Mutating a minibinder against a bacterial gamma-glutamylcyclotransferase family protein

The target was a bacterial gamma-glutamylcyclotransferase family protein, with this sequence: MFVYGTLRAGGANHYLLAGQTLVGSARTEPAFEFASLGAYPAMALGGRTSVIGEVYAVDAAGLAKLDWLEGHPEYYRRTPIRLDSGDDVLAYLLSPELIEGHSRIPNGDWMDVQQCEEE

The starting minibinder: QDPFANVSDDALYNGVEEAAKKNPEVARMFEQLQRELKFASPRARRIIIRFRFRRLLRAIRDGDYTNLLPAV

Computed backbone of the complex, before any changes:
């Protein structure tokens, strides 16, 4: 599971990944829109942003909890994506319709929201 | 499992609005949700109300605000 928002290390919800195995830091291919919804971000299909995040090996119970938390499939949708390494992983994506009018994060790093606001 | 599954979109919205009058933390969350709705298409608005407002009403009923927001 590729996480890119508050589930990342140092994020407010990182504790929800306790007991899951960190695989490593990663960034996506430059194929996404990346937006701030205020308290949390969203990846959407379409665009040229490479998103920065972390990959976790998540067990079946952890996946069910995350699916509920993210509102899969009705709000976020768990979706196969490609990393810049060529590896395929799952991430929670939001419909482009739901990020319309929201500020973009063109450098792809949720932890650097101040930098995104300048550009 | 969802006690609000058959509640109309208007009733969900009004329920959060009424709770916001009584609880400053709910008022803050309601203001955030209103900002999310500002640019929403009619379809996006329904999705936000049915997911976000319903979760907030459940949290208020249960007195448990953990896991309220998406985390990603």

All structures and binding outcomes here were predicted in silico by a model, and none were measured.

The first candidate, with V16I, R35E and R55K, was predicted to bind far better than the start and became the incumbent. On the binder's third helix, Lys55 still lay against target Trp68 and Leu69, but kept only the Leu69 bond of arginine's two hydrogen bonds to their backbone. Ile16 made no lasting contact, and Glu35 only grazed target Leu37 and His102. Nearby, binder Gln32 and Glu36 newly engaged the target's Leu37 to Tyr40 loop, which may explain the gain, though no one mutation could be credited.

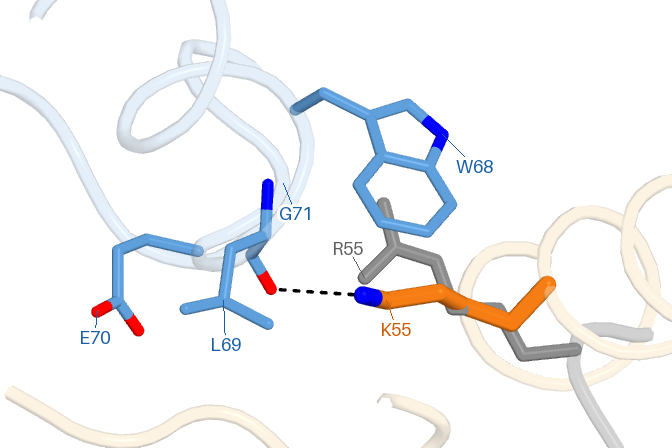
R55K beside target Trp68, Leu69, Glu70 and Gly71, with the old side chain gray, the new one orange and the target blue. These views use one predicted model apiece and draw its polar contacts as dashes; some don't hold up in repeat predictions, and the text doesn't count them.

R43L, K55R and A71W together made the modelled interaction much weaker. Leucine gave up the salt bridge from binder Arg43 to target Glu97, while Arg55 recovered its bond to the target's Trp68 backbone. In the binder's tail, Trp71 kept alanine's backbone bonds and reached further, to target Leu16 and Leu69. The lost charge pair or crowding in the tail could have outweighed those additions.

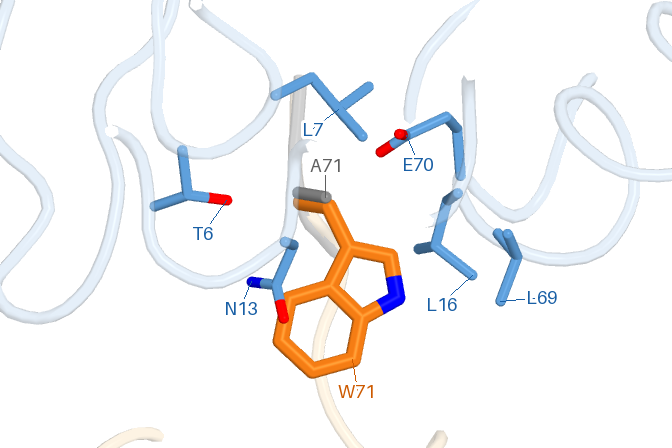
A71W among target Thr6, Leu7, Asn13, Leu16, Leu69 and Glu70.

With F39Q and K55W, predicted affinity was far lower. The binder's loop residue Phe39 had rested on target Gly101 and His102, and glutamine replaced that ring contact with a hydrogen bond to the His102 backbone. Trp55 stayed against target Trp68 and Leu69 but lost lysine's hydrogen bond. A new salt bridge from binder Arg54 to target Glu74 evidently did not compensate.

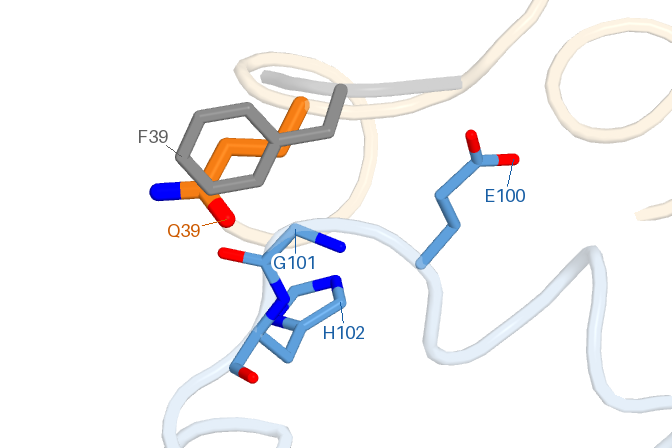
F39Q next to target Glu100, Gly101 and His102.

The combination N67L, A71R and V72I underperformed by a wide margin in silico. Leu67 could not make asparagine's hydrogen bond to target Tyr15. Arg71 lost the backbone pairing with target Thr6, and the terminal Ile72 lost that with Tyr4, although it reached Tyr92. The larger side chains seemed to disturb the fit of the tail's main chain.

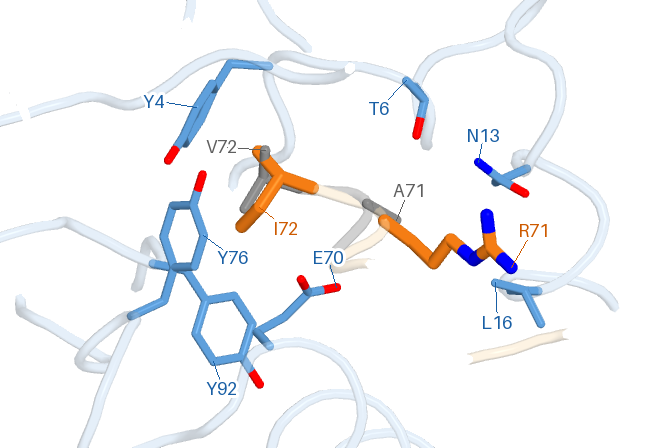
V72I and A71R with target Tyr4, Thr6, Asn13, Leu16, Glu70, Tyr76 and Tyr92.

S41A with A71T left predicted binding essentially unchanged, and the incumbent stayed. Ala41 dropped serine's hydrogen bond to target Glu97. Thr71 preserved alanine's contacts and added bonds to target Glu70 and the Leu7 backbone. A small polar residue apparently fitted at 71, although a gain there might have masked a loss at 41.

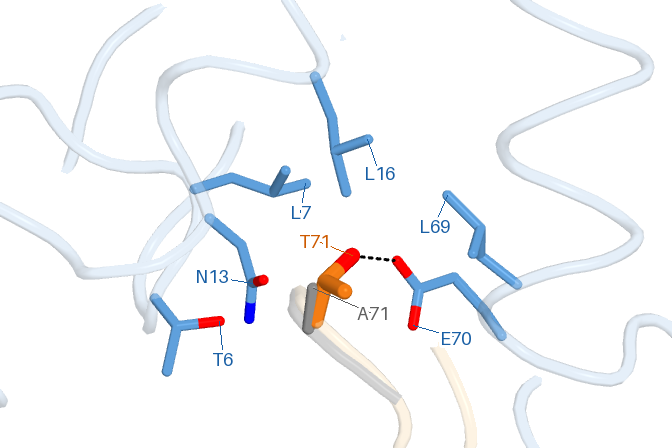
A71T among target Thr6, Leu7, Asn13, Leu16, Leu69 and Glu70.

A candidate carrying Q32L, K55L and R58L was predicted to bind worse. On the binder's second helix, Gln32 had hydrogen bonded to the backbone of target Leu37 and Ala39, whereas leucine merely touched Ala39. Leu55 and Leu58 both met target Trp68, but the bond from 55 to target Leu69 was gone. Exposed backbone offers polar partners that leucine cannot satisfy, a likely reason for the decline.

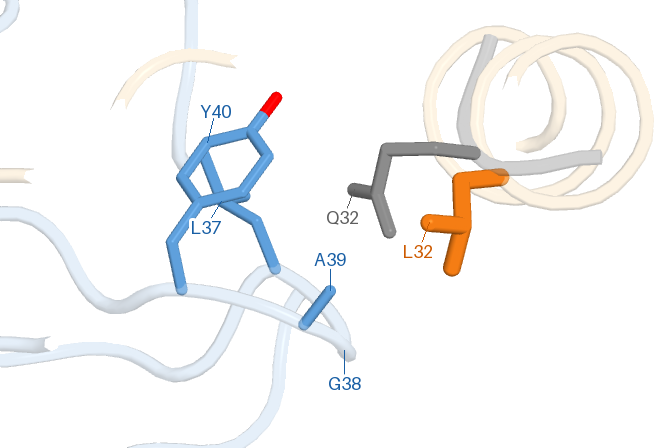
Q32L beside target Leu37, Gly38, Ala39 and Tyr40.

R43Y and A71E were predicted to weaken binding greatly. The model could not place this binder reliably, so its contacts could not be read. On chemical grounds, tyrosine removed the positive partner of target Glu97, and glutamate put a negative charge where alanine had sat close to target Glu70.

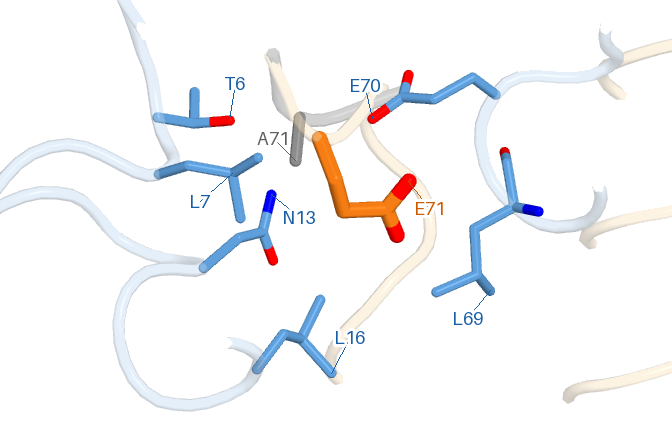
A71E with target Thr6, Leu7, Asn13, Leu16, Leu69 and Glu70.

N6G, E35R and K55Q performed about as well as the incumbent in silico and were not kept. Binder position 6 stayed off the interface, and Arg35 only brushed the target, as glutamate had. Gln55 traded lysine's contacts for a hydrogen bond to target Trp68. This suggested that neither a negative charge at 35 nor a positive one at 55 was essential.

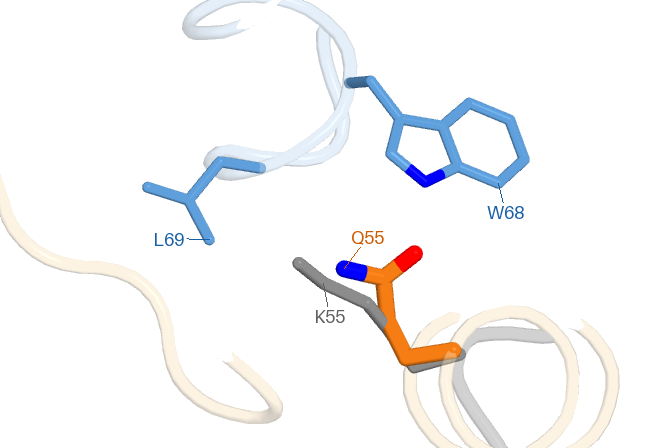
K55Q beside target Trp68 and Leu69.

Predicted affinity fell steeply with K55H, A71F and V72K. The binder shifted, and both tail residues lost their backbone bonds to the target's Tyr4 to Thr6 stretch and Glu70. Phe71 ended up against target Tyr40, which Lys72 hardly reached, and His55 retained only target Trp68. The site that held alanine and valine probably could not accept a ring and a long, charged chain together.

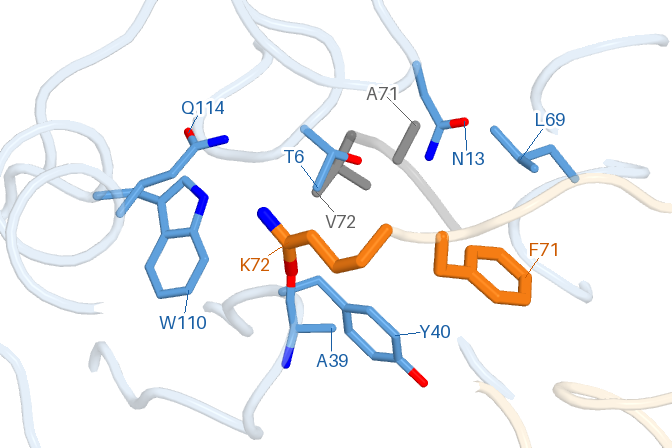
V72K and A71F, with the old binder laid onto the new pose, near target Thr6, Asn13, Ala39, Tyr40, Leu69, Trp110 and Gln114.

L33M with R54M was predicted to strengthen binding, and this candidate became the incumbent. Neither leucine nor methionine at 33, on the second helix, made lasting contact with the target. Position 54 went from skimming target Glu74 to skimming Trp68, and binder Phe51 lost touch with target Glu70. The contacts did not explain the improvement.

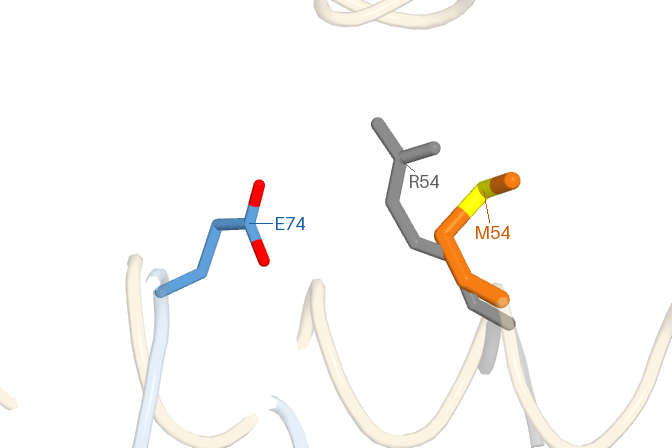
R54M near target Glu74.

The modelled interaction became far weaker with E35D, K55W and L69P. Asp35 remained peripheral, but Trp55 lost the hold that lysine had on target Trp68 and Leu69. Proline at binder position 69 settled against the target's own Leu69, which the original leucine had only grazed. Binder Gln32 also lost both hydrogen bonds to the target backbone, so the damage may have spread beyond the mutated sites.

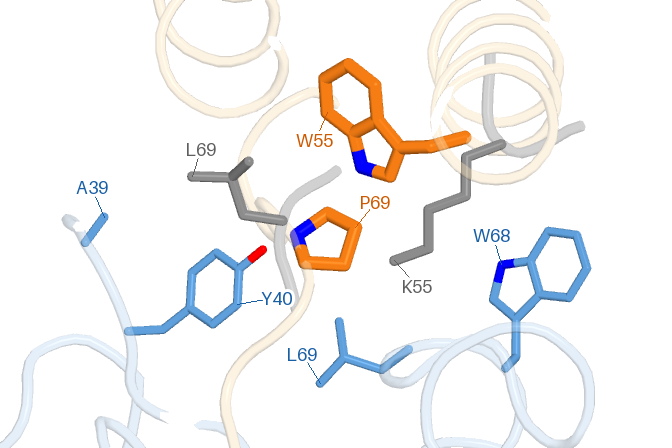
L69P and K55W with target Ala39, Tyr40, Trp68 and Leu69.

E35A plus V72Y was predicted to bind much worse. Ala35 stayed at the margin. Tyr72 reached well beyond valine, to target Met1, Phe2, Val3, Leu7 and Tyr92, but its backbone pairing moved from target Tyr4 and Gly5 to Gly5 and Thr6. Binder Ala71 lost its own pairing with Thr6. The ring appeared to gain contact by pulling the tail out of register.

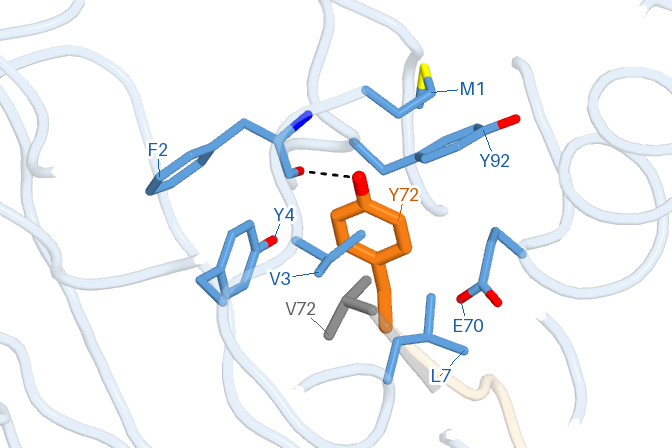
V72Y among target Met1, Phe2, Val3, Tyr4, Leu7, Glu70 and Tyr92.

For P70N and V72I, predicted affinity was much lower. Asn70 kept proline's aromatic neighbours, target Tyr40, Tyr75 and Tyr76, and added hydrogen bonds to Tyr40, Leu69 and Glu70. Ile72, however, showed the same slip in backbone pairing as tyrosine had. That slip, or the loss of proline's rigidity, may have cost more than the new bonds returned.

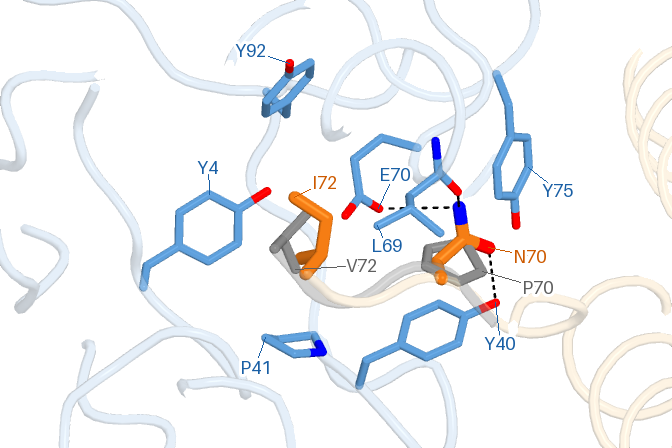
V72I and P70N with target Tyr4, Tyr40, Pro41, Leu69, Glu70, Tyr75 and Tyr92.

E25A, R52F and M54R outperformed the incumbent in silico and were carried forward. Position 25 remained away from the target. On the third helix, Phe52 gave up arginine's hydrogen bond to target Tyr40 and lay loosely near Tyr40 and Tyr75, while binder Glu36 gained contact with Tyr40. A ring might have suited this aromatic patch, but the contacts were too faint to establish it. The restored Arg54 only skirted target Trp68 and Glu74, so methionine was evidently dispensable there.

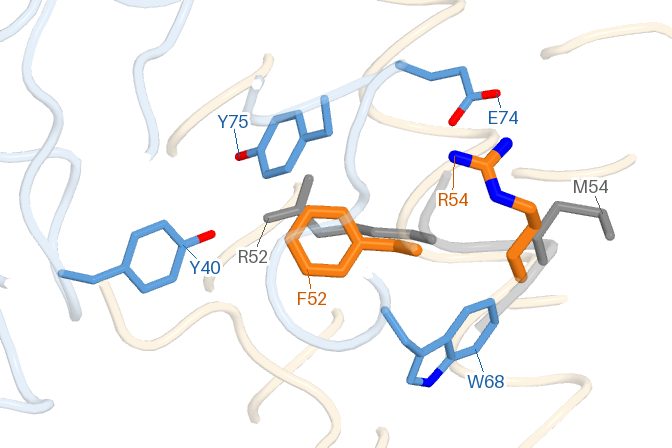
R52F and M54R near target Tyr40, Trp68, Glu74 and Tyr75.

F52T, R58H and V72P were predicted to weaken binding sharply. Thr52 fell out of contact, while His58 met target Trp68 as arginine had. Pro72 still paired with target Tyr4 and Gly5 but lost the backbone bond to Glu70, consistent with proline having no amide hydrogen. Binder Ala71 also came loose from target Thr6, again implicating the tail.

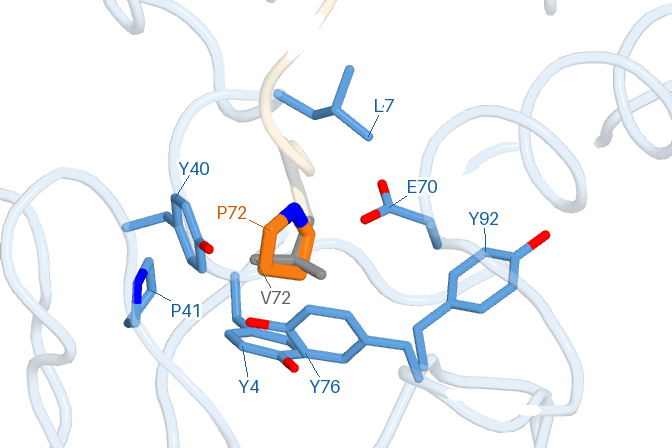
V72P among target Tyr4, Leu7, Tyr40, Pro41, Glu70, Tyr76 and Tyr92.

Q32F with K55R lowered predicted affinity. Phe32 touched target Ala39 but lost glutamine's two backbone hydrogen bonds and its contact with Tyr40. Arg55 added a bond to the target's Trp68 backbone. The resemblance to Q32L pointed toward the loss of glutamine, though both candidates had also changed position 55.

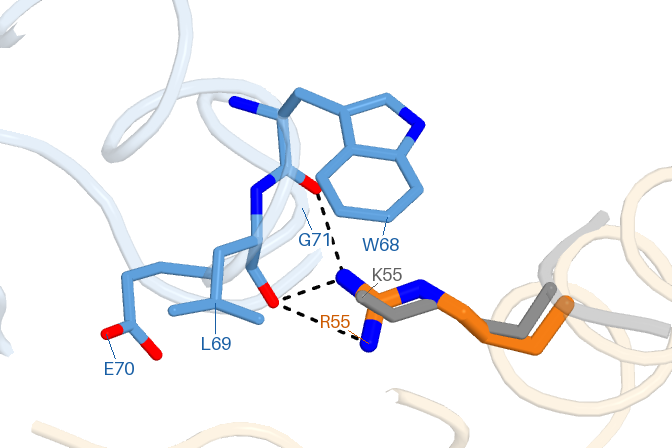
K55R beside target Trp68, Leu69, Glu70 and Gly71.

A candidate with E35S, P70W and A71T underperformed heavily in silico. Ser35 gained a hydrogen bond to the target's Leu37 backbone, and Thr71 gained one to Glu70. Trp70 kept proline's three tyrosine neighbours and also met target Glu70, but binder Ala44, Phe51 and Lys55 each lost a contact. Since Thr71 had been tolerated earlier, replacing the compact proline with tryptophan was the likeliest cause.

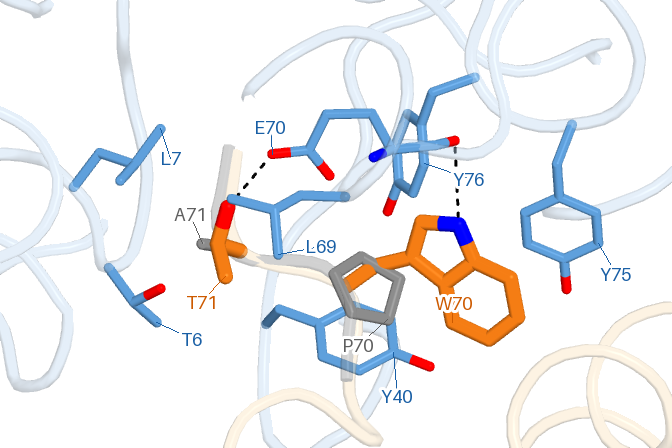
A71T and P70W with target Thr6, Leu7, Tyr40, Leu69, Glu70, Tyr75 and Tyr76.

The best design overall carried V16I, E25A, L33M, R35E, R52F and R55K, and was predicted to bind far better than the start, with a confidently modelled interface: QDPFANVSDDALYNGIEEAAKKNPAVARMFEQMQEELKFASPRARRIIIRFFFRKLLRAIRDGDYTNLLPAV

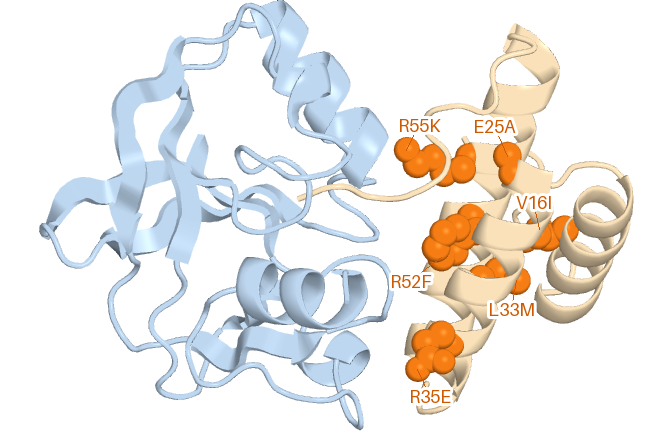
The final complex, with the target pale blue, the binder pale orange and side chains that differ from the start as orange spheres.

For this target, the predictions favored a compact binder tail: Pro70 against target Tyr40, Tyr75 and Tyr76, a small residue such as alanine or threonine at 71, and Val72 pairing its backbone with target Tyr4 and Gly5. Every candidate that replaced Pro70 or Val72, or put a large residue at 71, was predicted to bind far worse, though always alongside other mutations.

Elsewhere, the favored designs kept polar side chains facing polar target groups: Gln32 at the Leu37 and Ala39 backbone, Glu36 at Tyr40 and Tyr75, Arg43 at Glu97, Asn67 at Tyr15, and lysine or glutamine at 55 near Trp68 and Leu69. Binder Ala44, Ile47 and Phe51 supplied nonpolar contact across target Leu98 and Tyr75, with Phe39 covering Gly101 and His102. The predictions argued against swapping the polar anchors for hydrophobic residues, and against adding bulk just to touch more of the target, especially where it displaced the tail's backbone hydrogen bonds.